Side-chain substitutions in a minibinder against BioD

The target was the ATP-dependent dethiobiotin synthetase BioD from Wigglesworthia glossinidia brevipalpis.

Target sequence: MINRYFITGTDTNIGKTISVCALLQYLNKLGNKSVGCKLISSGCKKIKNKIFNEDVVNIMKYNNIKFKYKDINPFAFLEKTAPHIASKRKNIFINHILLSNKLNKFLNYDIDYLIIEGFGGWKVPINSNSMYSEWVSNEKLPIILVVGIKLGCINHALLTIESIKNSNAIILGWIANHLEKDLINKNDYFKYLKKVIKYPLIGKIPFIKNKKNFSNLHKYIFLKKVI

Starting sequence of the 79-residue minibinder: GLTKEDLKVLDYLSERYGDAANLIFFAKVVYEETDNEPWTDEEMDEFFNAFGFPEEDRKVFLEFVRKNFPEIYDFPENR

Folding the sequences together gives this model.
Amino acid sequence: MINRYFITGTDTNIGKTISVCALLQYLNKLGNKSVGCKLISSGCKKIKNKIFNEDVVNIMKYNNIKFKYKDINPFAFLEKTAPHIASKRKNIFINHILLSNKLNKFLNYDIDYLIIEGFGGWKVPINSNSMYSEWVSNEKLPIILVVGIKLGCINHALLTIESIKNSNAIILGWIANHLEKDLINKNDYFKYLKKVIKYPLIGKIPFIKNKKNFSNLHKYIFLKKVI
Amino acid sequence: GLTKEDLKVLDYLSERYGDAANLIFFAKVVYEETDNEPWTDEEMDEFFNAFGFPEEDRKVFLEFVRKNFPEIYDFPENR
């Protein structure tokens, strides 16, 4: 039985990828077979006539079972835009059935944990008729919410949580990711979030000075509180 | 494993580009996903441009690759 977790965030660029890498490092240190994936990506780079996403490659570094890139990131788009726009322009149709088919390929492997990085925030269209959040709810994927600590984060977190709850989706816990070294009143934002978020805090990632330094993050994860 | 000099190179690149081992891993992933064909000069220049490497840092990166993962790049000595 694979334990599957969906990583969503309060916004784009608030630390979903670093949180996935931290979770993978934590699970790997405990001796688990753990794999992260990002089914949909945009703003990719074209290198050697193929499309690659930097977030996906960062995740693959901490996978302890080797997969082809396309198994980890089947829907990759060069344009930094919404998935339903990018997929339409490329005549690539994405729907809930195709997402589930891509996810189900992992069932053929001896995996303890599958960590699925979301795209953007919670309410993201994947085509003209369907939301990514609807797929997550239908698959009954437990959610880990990443809250980027920044100005406006309390509003974004509370609105996101309300939307997840209204979808009858399952929130397992949340991760606080500190985005700025010198954010004014950062402790007050964090203190308020701890008070109002009624789900376990399972990680607290400090500001990381060296951009994209994703090593040694396991010490910031407290996932034992919910396992 | 990595020597002390290798770790210094990784630290140097990491201060500029984030986790340098991650960028080297990126180059390895691309190599593997393109049928294990070594990077050409033109392809590597595209990679460096995409990540904003100035010329001096390109030499540092390639020397690390030559030492530790020589198969992934079409070095002149292998032609």
């Amino acid at each position: 039985m694979i334990n599957r977790y969906f990583i969503t965030g309060t916004d784009t660029n608030i630390g979903k990828t670093i949180s996935v890498c931290a979770l993978l490092q934590y699970l790997n240190k405990l001796g688990n077979k753990s794999v992260g994936c990002k089914l949909i990506s945009s703003g990719c780079k074209k290198i050697k006539n193929k499309i690659f996403n930097e977030d996906v490659v960062n995740i693959m570094k901490y996978n302890n079972i080797k997969f082809k890139y396309k198994d980890i990131n089947p829907f990759a788009f060069l344009e930094k835009t919404a998935p339903h726009i990018a997929s339409k322009r490329k005549n690539i149709f994405i729907n809930h059935i195709l997402l589930s088919n891509k996810l189900n390929k992992f069932l053929n492997y001896d995996i303890d944990y599958l960590i699925i990085e979301g795209f953007g925030g919670w309410k993201v269209p994947i085509n003209s008729n369907s939301m990514y959040s609807e797929w997550v709810s239908n698959e009954k994927l437990p959610i880990i919410l990443v809250v980027g600590i920044k100005l406006g984060c309390i509003n974004h977190a509370l609105l996101t949580i309300e939307s997840i709850k209204n979808s009858n989706a399952i929130i397992l816990g949340w991760i606080a990711n500190h985005l700025e070294k010198d954010l004014i009143n950062k402790n007050d934002y964090f203190k308020y979030l701890k008070k109002v978020i009624k789900y376990p805090l399972i990680g607290k990632i400090p500001f990381i000075k060296n951009k994209k330094n994703f090593s040694n993050l396991h010490k910031y994860i407290f996932l034992k509180k919910v396992i | 494993g990595l020597t002390k000099e290798d770790l210094k190179v990784l630290d140097y690149l990491s201060e500029r580009y984030g986790d340098a081992a991650n960028l080297i891993f990126f180059a390895k992933v691309v190599y593997e996903e393109t049928d294990n064909e070594p990077w050409t000069d033109e392809e590597m220049d595209e990679f460096f441009n995409a990540f904003g490497f100035p010329e001096e840092d390109r030499k540092v990166f390639l020397e690390f690759v030559r030492k530790n993962f020589p198969e992934i790049y079409d070095f002149p000595e292998n032609r």

All structures and effects on binding were computed rather than measured, each outcome being a judgment of a predicted interface.

The first mutant modeled was E43R with F51V, and it appeared to impair predicted binding, leaving the starting design as the baseline. The binder's Glu43, in helix 3, had formed a salt bridge with target Lys48, whereas arginine put a like charge beside it. In the same helix, Phe51 had rested on target Lys45 and Glu54, but valine only grazed Glu54. Either repulsion or lost packing could have been responsible.

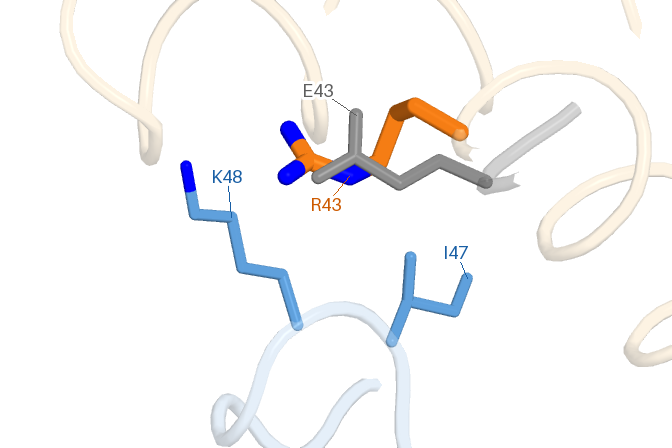
E43R beside target Ile47 and Lys48, with the old side chain gray, the new one orange and target residues blue. Only one of the repeated predictions is pictured each time, with dashes for its possible hydrogen bonds; the discussion ignores those that don't recur across predictions.

Introducing V30I and T34Q sharply lowered the predicted affinity, and both were dropped. The binder's Val30, in helix 2, had fitted against target Ile47, Lys48 and Phe52, while its loop residue Thr34 had hydrogen-bonded to target Lys48 and touched Lys50. The larger side chains may have crowded this patch, but the mutant gave no reliable pose to inspect.

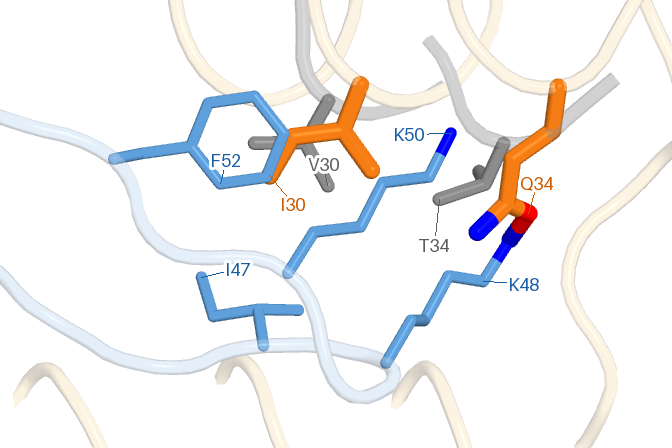
V30I and T34Q with target Ile47, Lys48, Lys50 and Phe52.

Carrying Y17E and V29F, the binder was probably no different from the baseline in predicted affinity, and neither was kept. Binder position 17 made no steady contact either way. Phe29, in helix 2, packed against target Phe52, Val57, Met60 and Tyr69, which valine had only brushed. That gain may have been offset as the binder's Phe25 left target Met60 and its Glu32 lost a salt bridge to target Lys66.

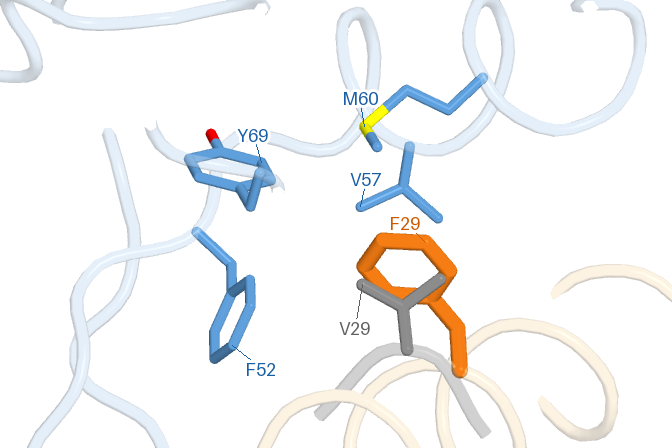
V29F with target Phe52, Val57, Met60 and Tyr69.

The mutant combining A21D, E33V, T34Y and F51D was predicted to leave the binder far less able to bind, and was set aside. It could not be placed with confidence. The binder's Glu33 had lain against target Phe52 and Tyr69 and hydrogen-bonded to the latter's backbone, which a valine side chain cannot do. The contacting side chains of binder Thr34 and Phe51 were also replaced, so no single cause stood out.

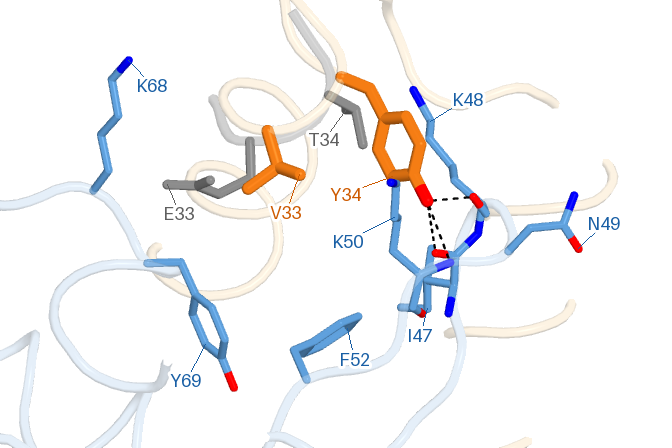
T34Y and E33V with target residues including Lys48, Lys50, Phe52 and Tyr69.

Once A21R and F25W were made, binding was expected to increase, and this mutant became the baseline. Binder Arg21, like alanine, merely grazed target Lys61. Trp25, in helix 2, preserved the packing on target Val57, Met60 and Lys61 and added a hydrogen bond to the Val57 backbone, as an indole NH can. Binder Val29 also settled against target Val57 and Met60, although the salt bridge from binder Glu43 to target Lys48 was among the contacts lost. The two substitutions' contributions were not separated.

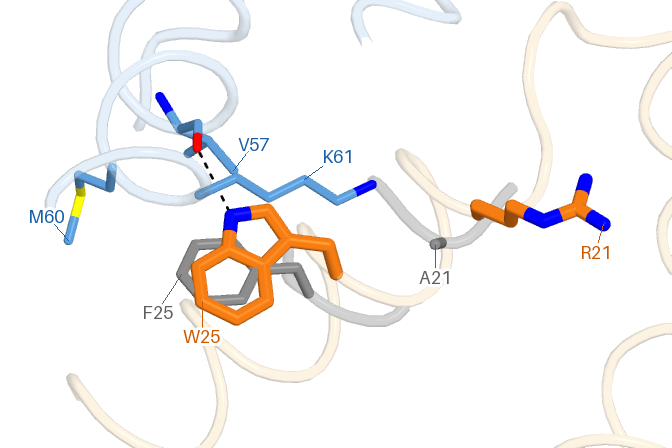
F25W and A21R with target Val57, Met60 and Lys61.

Modeled next was E43D, which appeared to enhance predicted binding and joined the baseline. Both acids packed against target Lys48, but now the binder's Phe26 reached target Lys45 and its Val30 regained target Ile47. The shorter side chain may have allowed closer seating while keeping a negative charge near the lysine.

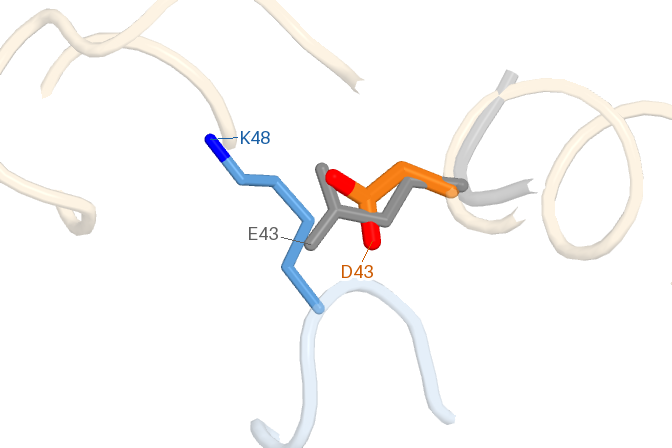
E43D with target Lys48.

Introducing W39F kept the predicted affinity about level, and the baseline stood. Either ring in this binder loop lay against target Lys48, suggesting that the larger indole was dispensable. Binder Phe26 lost its contact with target Lys45 at no evident cost.

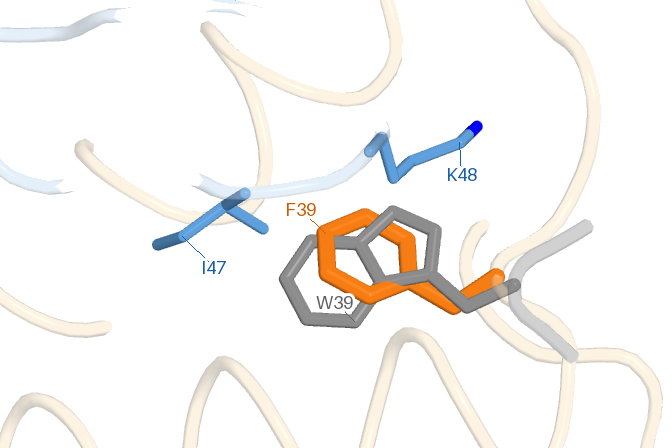
W39F with target Ile47 and Lys48.

With S14D, R21G, N22F and W25F, the binder was predicted to be about as strong as the baseline, which was retained. Binder Phe22 covered target Glu54, Val57 and Asn58, where asparagine had made only glancing contact, and binder Asp14 met target Lys212. Phenylalanine at binder position 25 gave up the hydrogen bond to target Val57. Gains and losses may have canceled.

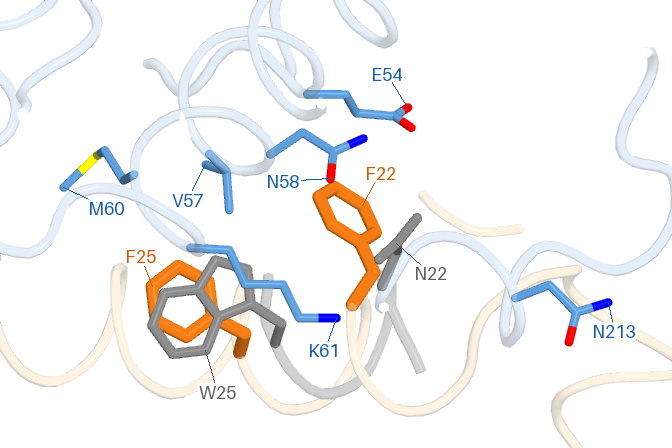
W25F and N22F with target residues including Glu54, Val57, Asn58, Met60 and Lys61.

The D19N and F26R mutant was computed to be far less able to bind, and was discarded. No dependable pose emerged. The binder's Phe26, in helix 2, had nestled among target Lys45, Ile47, Phe52, Glu54 and Val57, and a charged guanidinium would plausibly suit the nonpolar part of that site poorly. Removing the charge of binder Asp19, beside target Lys212, may also have contributed.

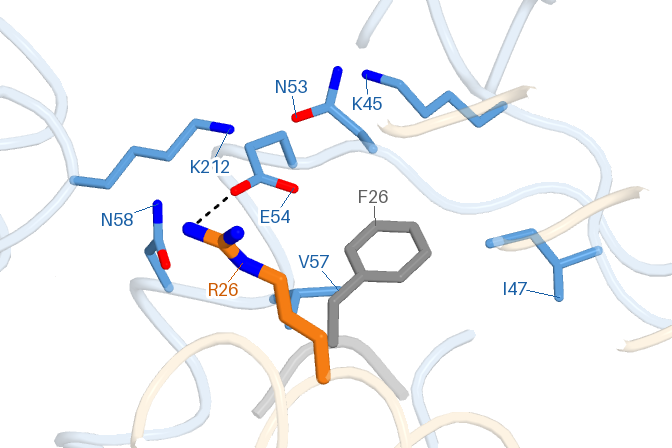
F26R with target residues including Lys45, Ile47, Glu54 and Val57.

Once F26M was made alone, binding was expected to decrease, so phenylalanine stayed. Methionine still touched target Ile47, Glu54 and Val57, but no longer Lys45 or Phe52. Hydrophobicity alone thus seemed insufficient, and a broad, rigid ring probably spanned the site better than a flexible chain.

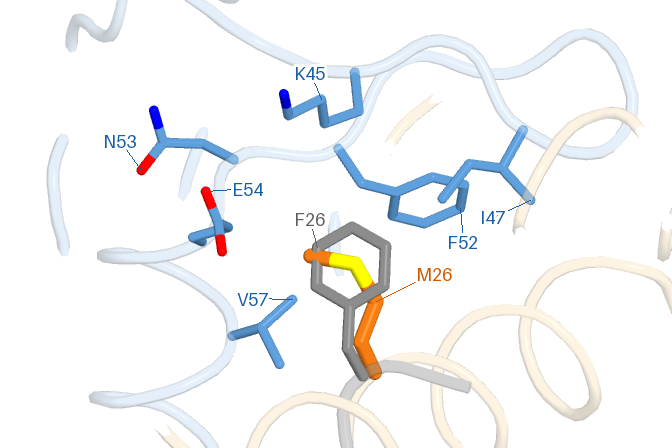
F26M with target residues including Lys45, Ile47, Phe52, Glu54 and Val57.

Modeled together, N22L, W25F, E37K and W39F appeared to enhance predicted binding, and all passed into the baseline. Binder Leu22, in helix 2, packed on target Val57 and Asn58, replacing an asparagine that had scarcely engaged. Binder Phe25 kept its packing without the indole's hydrogen bond. The binder's Lys37 preserved a backbone hydrogen bond to target Lys48, and its Phe39 still lay on that lysine. The leucine's added nonpolar contact was a plausible reason, though it was not tested alone.

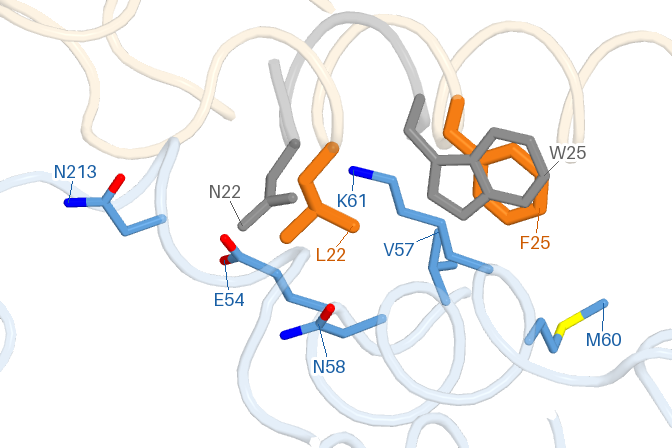
W25F and N22L with target residues including Val57, Asn58, Met60 and Lys61.

Introducing E32D and F69Y left the predicted affinity much the same, and neither was adopted. The shorter acid at binder position 32 still formed the salt bridge with target Lys66, and binder position 69 had no steady contact with either ring.

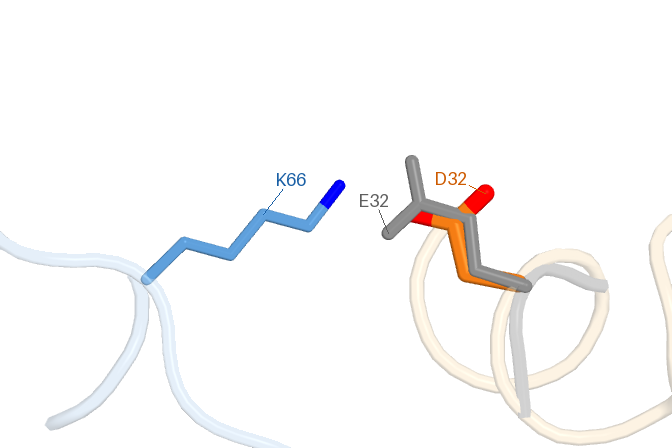
E32D with target Lys66.

Carrying F25Y and K37A, the binder probably matched the baseline in predicted strength, and did not replace it. Binder Tyr25 kept the ring packing and added a hydrogen bond to the backbone of target Met60, with no net benefit. Binder Ala37 still held target Lys48 through its main chain, which likely explained why the side chain mattered little.

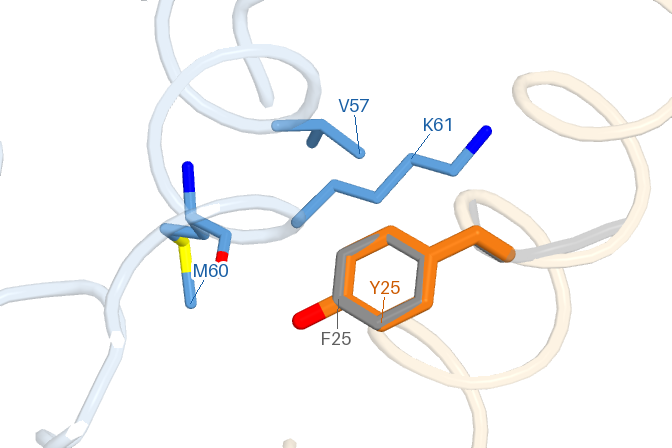
F25Y with target Val57, Met60 and Lys61.

The F25Y and A50L mutant was predicted to leave the binder just as able to bind, and was not carried forward. Binder Tyr25 again bonded to target Met60. Leu50, in helix 3, reached target Ile47 but lacked alanine's backbone hydrogen bond to target Lys45, while binder Glu46 lost its bond to the backbone of target Lys48. Hydrogen bonding seemed to have been traded for packing.

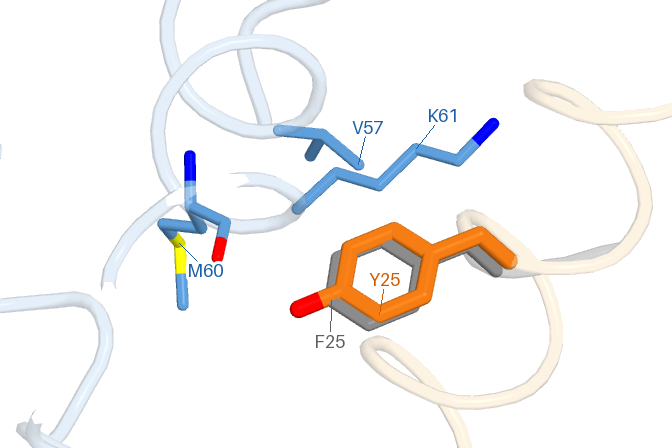
F25Y alongside target Val57, Met60 and Lys61.

Once D43W and F51Y were made, binding was expected to fall steeply, and the baseline was kept. Binder Asp43 had rested on target Lys48, and binder Phe51 on target Lys45. Added bulk on helix 3, or the loss of an acid near these lysines, could have disturbed the fit, but the modeled pose was too uncertain to tell.

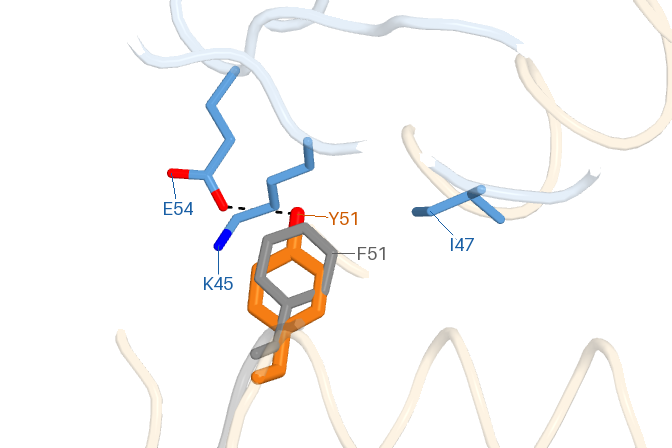
F51Y with target Lys45, Ile47 and Glu54.

The pair modeled next, D43G and E46L, appeared to impair predicted binding and was dropped. Binder Asp43 had touched target Lys48, while binder Glu46 had lain on target Ile47 and bonded to the Lys48 backbone. Neither replacement held a steady contact. Losing both acids probably weakened attraction to this lysine-rich stretch, and glycine may also have loosened the helix.

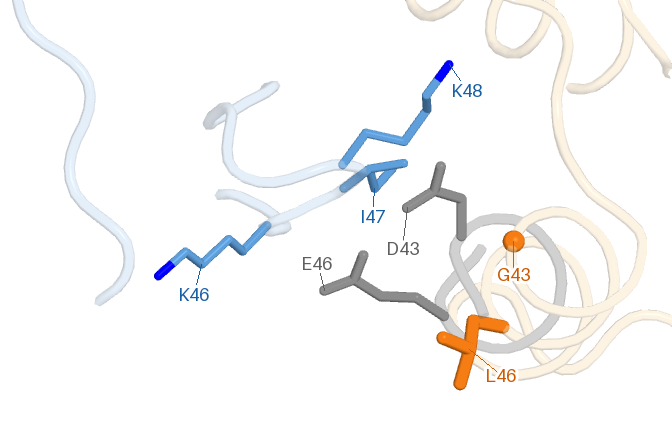
E46L and D43G with target Lys46, Ile47 and Lys48.

Introducing G1M, L22F, F26Y and P54S kept the predicted affinity level, so the baseline remained. Binder Tyr26 preserved the ring's contacts and added a hydrogen bond to the backbone of target Phe52, and binder Phe22 extended to target Glu54. Binder positions 1 and 54 stayed out of steady contact. A lost salt bridge between binder Asp11 and target Lys212 may have offset any gain.

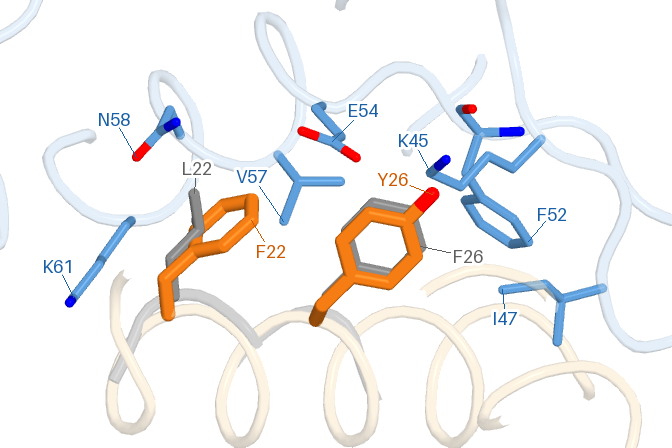
F26Y and L22F with target residues including Ile47, Phe52, Glu54, Val57 and Asn58.

Carrying E33W, the binder was predicted to be weaker than the baseline, so glutamate stayed. Tryptophan packed on target Lys50, Phe52, Tyr69 and Lys70, but the hydrogen bonds from the binder's main chain to target Lys50 and from its carboxylate to the target Tyr69 backbone disappeared. Aromatic surface apparently could not replace that polar anchoring.

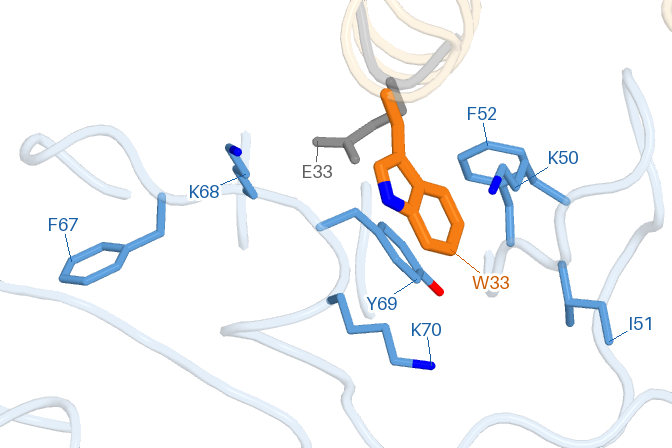
E33W with target residues including Lys50, Phe52, Tyr69 and Lys70.

The best design overall carried A21R, N22L, E37K, W39F and E43D, with position 25 returned to phenylalanine. It was predicted to bind far better than the starting design, through a confidently modeled interface.

Final sequence: GLTKEDLKVLDYLSERYGDARLLIFFAKVVYEETDNKPFTDEDMDEFFNAFGFPEEDRKVFLEFVRKNFPEIYDFPENR

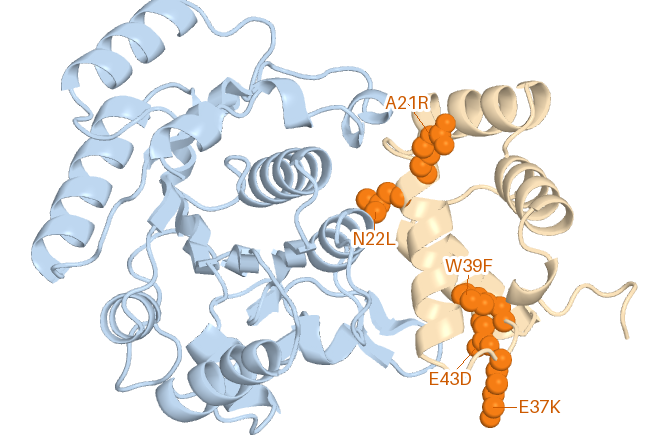
The whole final complex, with the target pale blue, the binder pale orange and side chains that differ from the start as orange spheres.

The predictions favored a nonpolar face on binder helix 2, laid across target Ile47, Phe52, Val57 and Met60. That face called for an aromatic ring at position 26, accepted phenylalanine, tyrosine or tryptophan at 25, and did well with leucine or phenylalanine at 22 and valine at 30. At its polar edge, the favored binder residues were an acid at 32 for target Lys66, Glu33 for the backbone of target Tyr69, and Thr34 for target Lys48. Helix 3 fared best with Asp43 and Glu46 beside that same lysine and Phe51 on target Lys45.

The clearest things to avoid were methionine at binder position 26 and tryptophan at 33. On the evidence of combined substitutions, the predictions also disfavored arginine at 26, larger residues at 30 and 34, loss of the acids at 43 and 46, and replacement of Phe51. Extra contacts often brought no predicted gain, particularly when existing hydrogen bonds or salt bridges were lost in exchange.